# Nanobody mutations against a bacterial transcriptional regulator

Target, a bacterial transcriptional regulator (possibly one domain of it): MKAIIEVKRRGSVFNPARKQIAEAGRGRTPDYRLSFESARTLFAELTPARLDLLNTLRGLGPSSVYALAKAAGRNYSNVHTDIARLTELGLVDRNEDDTVEVKFNAVEIRMALEQAA

Starting nanobody: QVQLVESGGGLVQPGGSLRLSCAASGFTLSDYNMGWFRQDPGKEREFVAALLASGGAPAYADSVKGRFTISRDNAKNTLYLQMNNPKPEDTAVYYCARIRPGGNVRYPSGVDYWGQGTQVTVSS

Computed backbone of the complex, before any changes:
Amino acid sequence: MKAIIEVKRRGSVFNPARKQIAEAGRGRTPDYRLSFESARTLFAELTPARLDLLNTLRGLGPSSVYALAKAAGRNYSNVHTDIARLTELGLVDRNEDDTVEVKFNAVEIRMALEQAA
Amino acid sequence: QVQLVESGGGLVQPGGSLRLSCAASGFTLSDYNMGWFRQDPGKEREFVAALLASGGAPAYADSVKGRFTISRDNAKNTLYLQMNNPKPEDTAVYYCARIRPGGNVRYPSGVDYWGQGTQVTVSS
Repeated sequence: MKAIIEVKRRGSVFNPARKQIAEAGRGRTPDYRLSFESARTLFAELTPARLDLLNTLRGLGPSSVYALAKAAGRNYSNVHTDIARLTELGLVDRNEDDTVEVKFNAVEIRMALEQAA
Repeated sequence: QVQLVESGGGLVQPGGSLRLSCAASGFTLSDYNMGWFRQDPGKEREFVAALLASGGAPAYADSVKGRFTISRDNAKNTLYLQMNNPKPEDTAVYYCARIRPGGNVRYPSGVDYWGQGTQVTVSS
């Protein structure tokens, strides 16, 4: 399962030509798509530090925020804040035992550029 | 009293369109992450789309991206799901959901209030 983070194309509300596949119906969890209005808003949420934190947490597996902060070499309070926001964005899962984890095997950032005239 | 009321469900042909509405009362809709989930008989509710409170960023399950559009009208305190080009596999009960602060928008466990659901049936 991948997280696909994209910048919305200006003026495009319509892209009907793409074939869609219902992956949940075939026993596979569908990829997750999160769309931002601009690169500015995307990187305001997904800062380099937050992207690095996702990768560190993926490598650790289920971890306390404290253990994650130690592994990342970062201040606990800042890591706690980043994790809370990443959870709200749907990118981090919090388990019943209060550990956190990343279940995505990839994060892809996509921005379609304008076609050349 | 927090309440979410879905409407707009029904029978639709493949390639057609349908718009679901969720009228919210007891809270300001734009203060919360909001979502649409759907449920097949005998299955758990699955994520369809969410609209983040800050910045209004939409998120989608990949299976509906490009066909469904989540939006809101703050003046009417109403959440929408525009369903274009529906497929038979989109047949389900659709639920409006308010996401609790700190909740993961992709999971039912992140939801603090549900609507009653509205049936969408896409003919084969």

The nanobody's CDR2 and the framework after it pair backbone to backbone with target residues Asp31 to Ser35. CDR3 meets a second patch, from target Glu88 to Asp93. Numbering is sequential along each chain and follows no antibody scheme.

All structures and outcomes here are computed, and none is measured in a lab. Every mutation is in the binder, and each design is compared with its parent, the best design so far.

## Design 1

Alanine 59 to serine is paired with valine 105 to leucine. Ala59 rests against target Tyr32 and Leu34, while Val105 grazes target Tyr32 and Thr87 to Gly90. The design ranks lower and is dropped. It has no reliable pose. A hydroxyl in a nonpolar contact or extra bulk in CDR3 could be responsible.

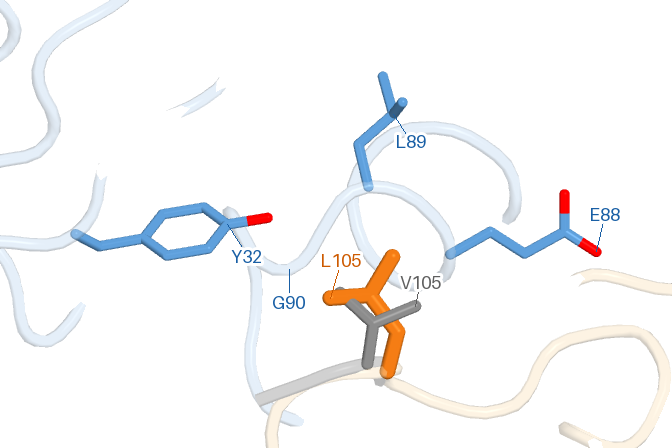
Valine 105 to leucine near target Tyr32, Glu88, Leu89 and Gly90, with the old side chain gray, the new one orange and the target's residues blue. In every panel, a dashed line is a polar contact in that particular model; only those that persist from model to model count as bonds in the text.

## Design 2

Asparagine 104 to phenylalanine replaces a CDR3 residue that touches target Gly90 and hydrogen-bonds to target Asp93 and the Val92 backbone. The predicted effect is negative, so Asn104 stays. The binder cannot be placed confidently, but the ring probably fits this polar spot poorly.

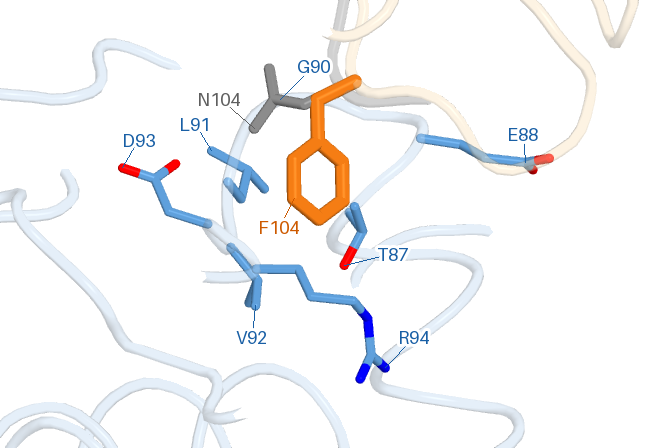
Asparagine 104 to phenylalanine, overlaid on the parent's pose, near target Gly90, Val92 and Asp93.

## Design 3

Glycine 102 to asparagine adds a side chain where the CDR3 backbone hydrogen-bonds to target Glu88. This is predicted to destabilize the complex and is not kept. No dependable pose emerges. The loop may need glycine's small size or backbone freedom.

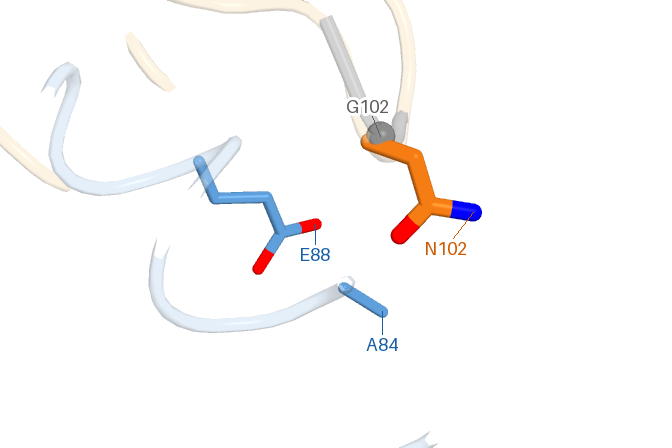
Glycine 102 to asparagine, overlaid on the parent's pose, near target Ala84 and Glu88.

## Design 4

Glycine 102 to aspartate puts an acid at the same backbone contact with target Glu88. The design ranks lower, with an uncertain pose, and glycine stays. Charge repulsion may contribute, although neutral asparagine also loses ground.

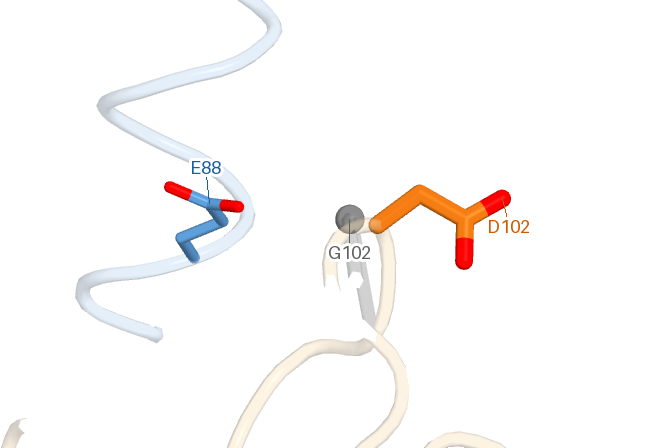
Glycine 102 to aspartate, overlaid on the parent's pose, beside target Glu88.

## Design 5

Tyrosine 107 to arginine changes a CDR3 residue that lies against target Asp93 and hydrogen-bonds to it. The predicted effect is strongly positive, and this design becomes the parent.

Arg107 forms a salt bridge with Asp93, which likely outweighs its closeness to the positive target Lys103. Elsewhere, target Glu23 gains a salt bridge with binder Lys87 and is no longer near the like charge of binder Asp62.

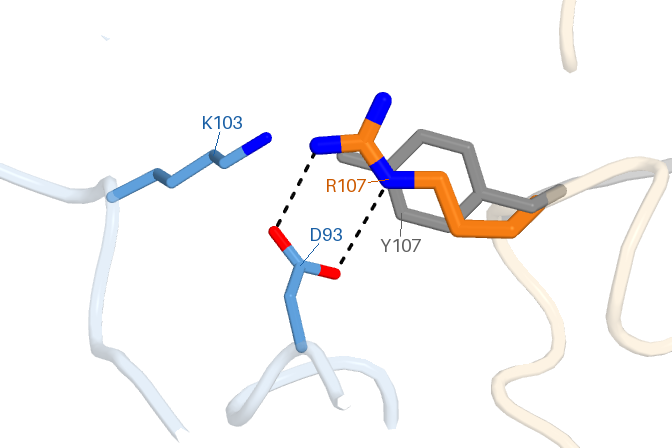
Tyrosine 107 to arginine with target Asp93 and Lys103.

## Design 6

Glycine 56 to arginine alters a CDR2 position with no consistent target contact. The design ranks far lower and is set aside. It yields no trustworthy pose, so contacts do not explain the loss.

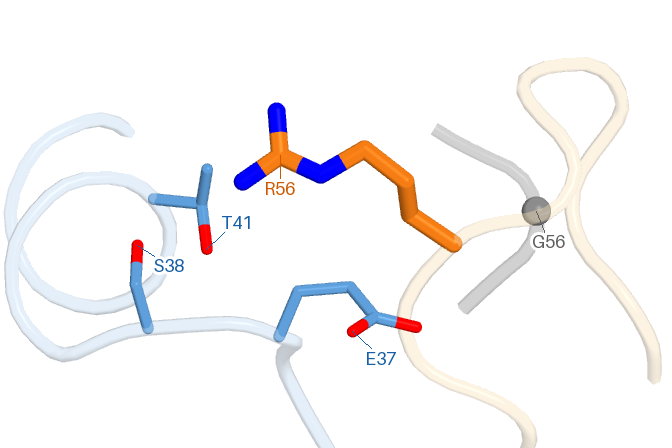
Glycine 56 to arginine, overlaid on the parent's pose, near target Glu37, Ser38 and Thr41.

## Design 7

Arginine 106 to glutamate comes with arginine 107 to lysine. Both arginines form salt bridges with target Asp93. Arg106 also lies against target Tyr32, Gly90 and Phe104 and hydrogen-bonds to the Gly90 backbone.

The pair is predicted to destabilize the complex greatly, and both arginines stay. The pose is unresolved. Glu106 would plausibly repel Asp93, but its effect cannot be separated from that of Lys107.

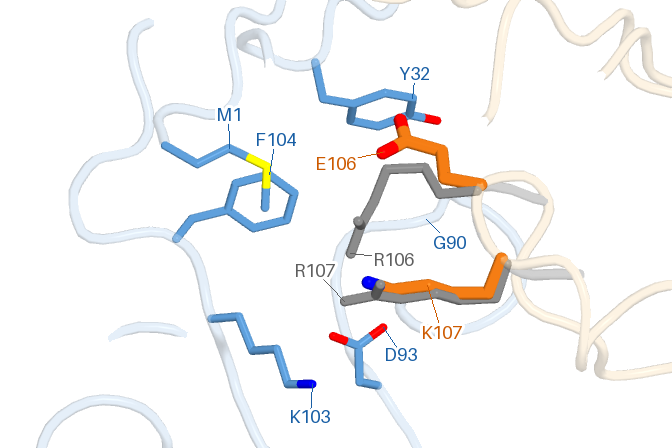
Arginine 106 to glutamate and arginine 107 to lysine, overlaid on the parent's pose, near target Tyr32, Asp93, Lys103 and Phe104.

## Design 8

Proline 101 to threonine accompanies arginine 107 to lysine. Pro101 only brushes target Glu88, whereas Arg107 pairs with target Asp93. The predicted effect is strongly negative, leaving the parent unchanged. No reliable pose results. The loop may miss proline's rigidity, or lysine may not reproduce arginine's hydrogen-bond geometry, but neither mutation is tested alone.

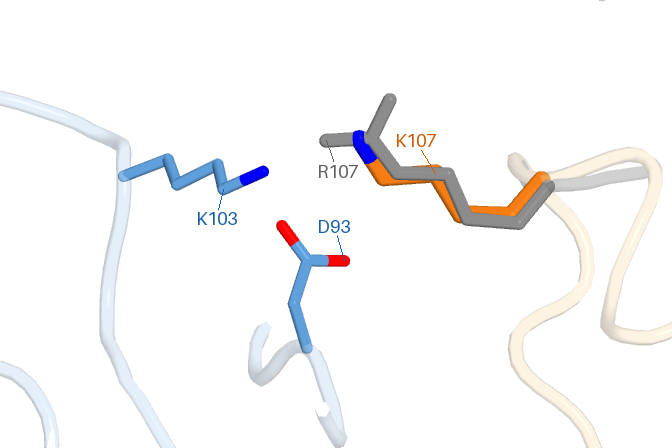
Arginine 107 to lysine, overlaid on the parent's pose, with target Asp93 and Lys103.

## Design 9

Leucine 52 to phenylalanine enlarges a CDR2 residue in light contact with target Leu34, Glu88 and Leu89. The design ranks far lower and is not carried forward. Its placement is uncertain, and this parent may be unable to accommodate the ring.

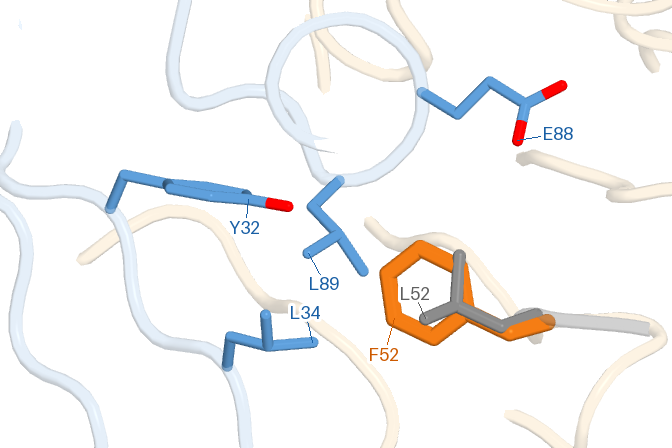
Leucine 52 to phenylalanine, overlaid on the parent's pose, near target Leu34, Glu88 and Leu89.

## Design 10

Proline 58 to lysine changes a CDR2 residue that sits against target Ser35 and shares a backbone hydrogen bond with it. The mutation is predicted to stabilize the complex greatly and joins Arg107 in the parent.

Lys58 keeps the backbone bond, though it lies near the like charge of target Lys8. Binder Asn104 gains contact with target Thr87, and binder Lys87 loses its salt bridge to target Glu23. The benefit probably comes from removing proline, whose constrained backbone suits strand pairing poorly.

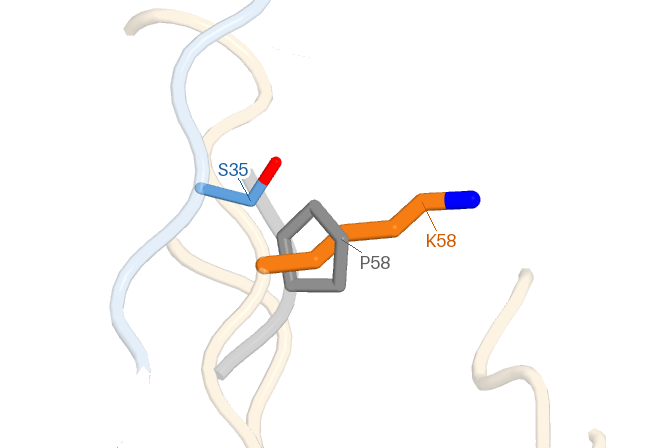
Proline 58 to lysine beside target Ser35.

## Design 11

Asparagine 104 to serine shortens a residue that touches target Thr87 and Gly90 and hydrogen-bonds to target Val92 and Asp93. The ranking is about the same, so Asn104 stays. Ser104 rests on Thr87 and bonds to its backbone, while binder Val105 gains a backbone bond with target Glu88. These new bonds seem to offset those lost.

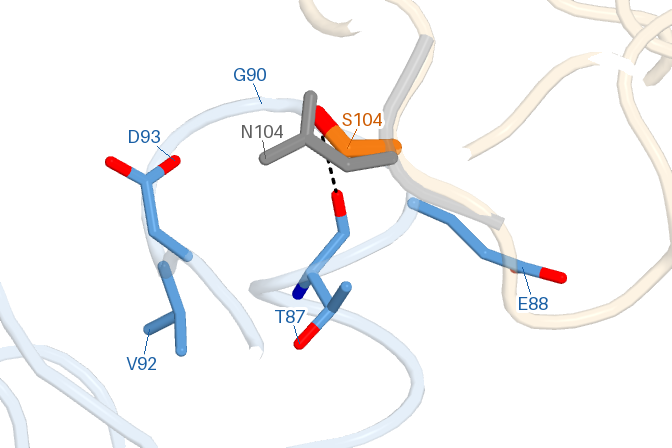
Asparagine 104 to serine among target Thr87, Glu88, Gly90, Val92 and Asp93.

## Design 12

Glycine 102 to aspartate returns on the current parent, where Gly102 still bonds through its backbone to target Glu88. The predicted effect is negative, and the mutation is discarded. Asp102 merely skims target Thr87 and Glu88, without that bond, and binder Ser63 loses contact with target Pro30. Replacing glycine may shift the loop.

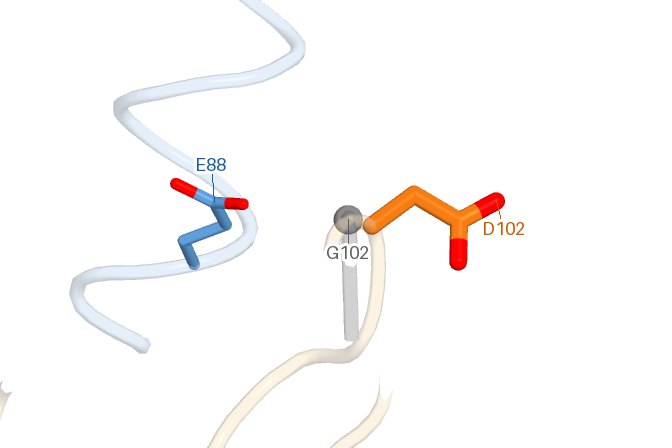
Glycine 102 to aspartate beside target Glu88.

## Design 13

Asparagine 104 to phenylalanine is also repeated, replacing the amide that contacts target Thr87, Gly90, Val92 and Asp93. This design ranks far lower and is dropped. It lacks a dependable pose. Since serine is tolerated, the position appears to favor a small hydrogen-bonding side chain.

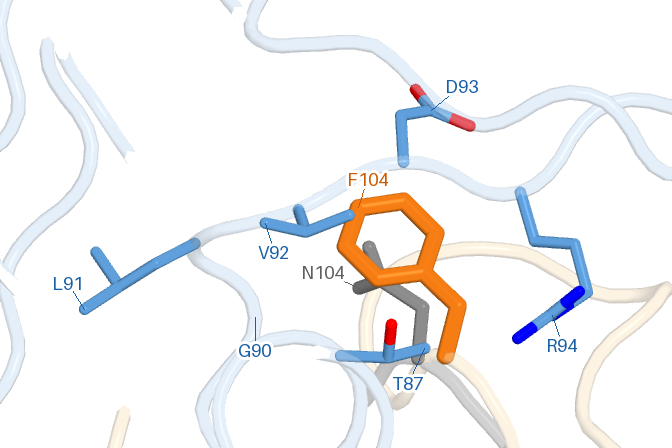
Asparagine 104 to phenylalanine near target Thr87 and Gly90 to Arg94.

## Design 14

Glycine 55 to arginine lengthens a CDR2 residue that just reaches target Glu37. The predicted effect is about neutral, and the parent stands. Arg55 lies against target Glu45 and forms a salt bridge with it. The cost of ordering and desolvating a long side chain may cancel that gain.

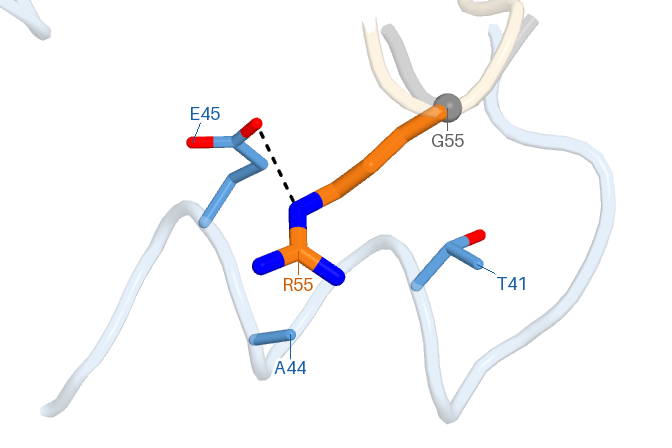
Glycine 55 to arginine near target Thr41, Ala44 and Glu45.

## Design 15

Leucine 52 to phenylalanine is combined with glycine 56 to arginine. In this parent, Leu52 rests on target Leu89 and Gly56 grazes target Glu37. The design ranks higher, and both mutations are carried forward.

Phe52 contacts target Leu34 as well as Leu89, while Arg56 lies along Glu37 and makes a backbone-to-backbone bond with it. Binder Ser54 loses its hydrogen bond to target Arg85, and binder Lys65 comes near the like charge of target Arg33.

Fuller hydrophobic packing and longer backbone pairing may explain the gain. Each mutation alone ranks far lower on the earlier parent containing Pro58, so they may depend on proline's removal, on each other, or on both.

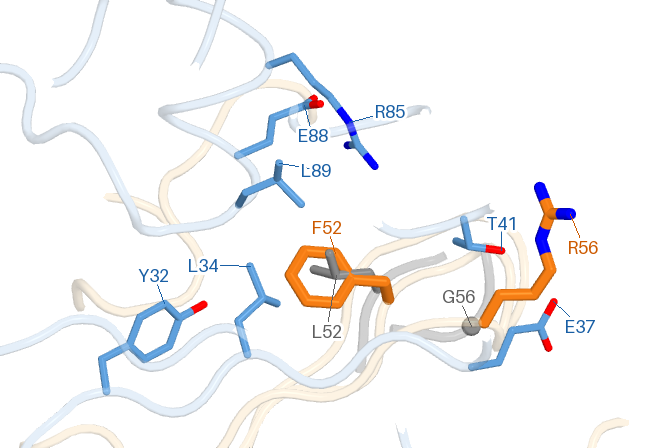
Leucine 52 to phenylalanine and glycine 56 to arginine near target Leu34, Glu37, Arg85 and Leu89.

## Design 16

Lysine 58 to alanine trims a residue that lies near target Lys8 and pairs with the backbone of target Ser35. The ranking hardly changes, and Lys58 is retained. Ala58 keeps the backbone bond and removes the charge near Lys8, and binder Lys65 no longer has its charge close to target Arg33. This supports the idea that losing proline matters more than gaining lysine.

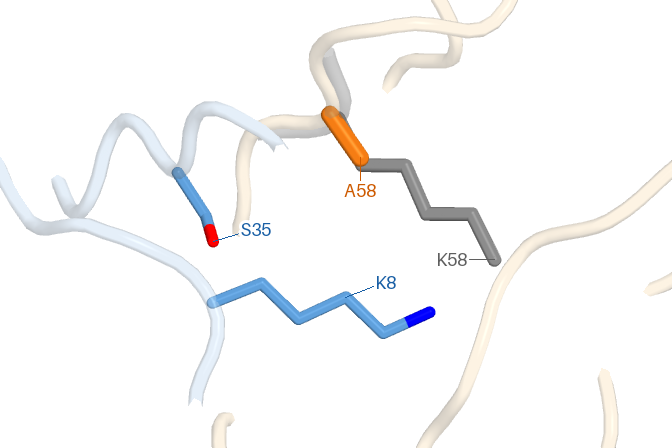
Lysine 58 to alanine with target Lys8 and Ser35.

## Design 17

Glycine 102 to isoleucine places a branched, nonpolar side chain at the backbone contact with target Glu88. It is predicted to destabilize the complex, so glycine remains. Ile102 keeps the hydrogen bond and adds contact with target Ala84, so the contacts do not account for the loss. Backbone strain would fit all three substitutions tried here.

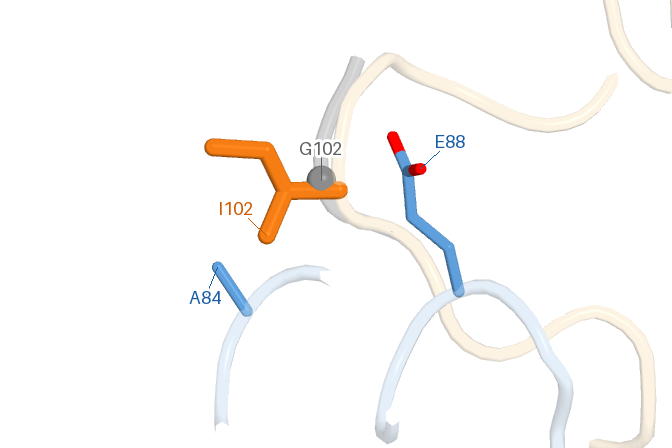
Glycine 102 to isoleucine near target Ala84 and Glu88.

## Design 18

Alanine 59 to tryptophan is made with asparagine 104 to histidine. Ala59 sits against target Tyr32 and Leu34, and Asn104 engages target Thr87, Gly90, Val92 and Asp93. The predicted effect is strongly negative, and the parent is kept. There is no reliable pose, and either larger ring could crowd its site.

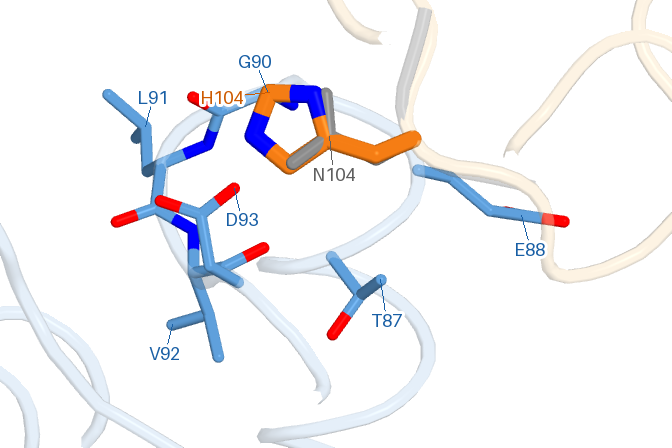
Asparagine 104 to histidine, overlaid on the parent's pose, near target Thr87, Gly90, Val92 and Asp93.

## The resulting nanobody

Design 15 is the best overall, ranking far higher than the start, with a confidently predicted interface. It carries leucine 52 to phenylalanine, glycine 56 to arginine, proline 58 to lysine and tyrosine 107 to arginine.

Final sequence: QVQLVESGGGLVQPGGSLRLSCAASGFTLSDYNMGWFRQDPGKEREFVAALFASGRAKAYADSVKGRFTISRDNAKNTLYLQMNNPKPEDTAVYYCARIRPGGNVRRPSGVDYWGQGTQVTVSS

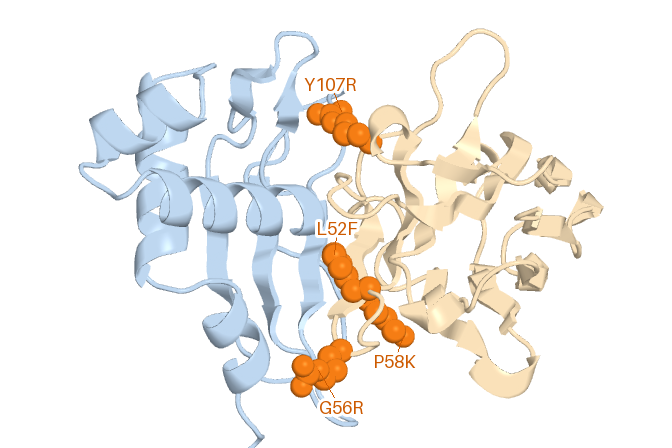
The whole final complex, with the target pale blue, the binder pale orange and the side chains that differ from the start as orange spheres.

## What this target wants from a binder

The predictions favor backbone pairing along the target's strand, with binder positions 56, 58, 60 and 62 bonding to target Glu37, Ser35, Arg33 and Asp31. Lysine and alanine serve about equally at 58. Alongside, nonpolar binder residues Phe47, Phe52, Ala57 and Ala59 cover target Tyr32, Leu34, Phe36 and Leu89. Binder Phe52 and Arg56 are supported only as a pair, with Pro58 already replaced.

In CDR3, the predictions favor arginines at 106 and 107 to pair with target Asp93, a small polar residue such as asparagine or serine at 104, and glycine at 102 beside target Glu88.

They disfavor proline at 58, phenylalanine at 104 and every replacement tried at 102. Changes at binder positions 59, 101, 105 and 106, and lysine at 107, appear only in lower-ranking pairs, so their individual costs are unknown. An added salt bridge does not always help, as the one from binder position 55 brings no predicted gain.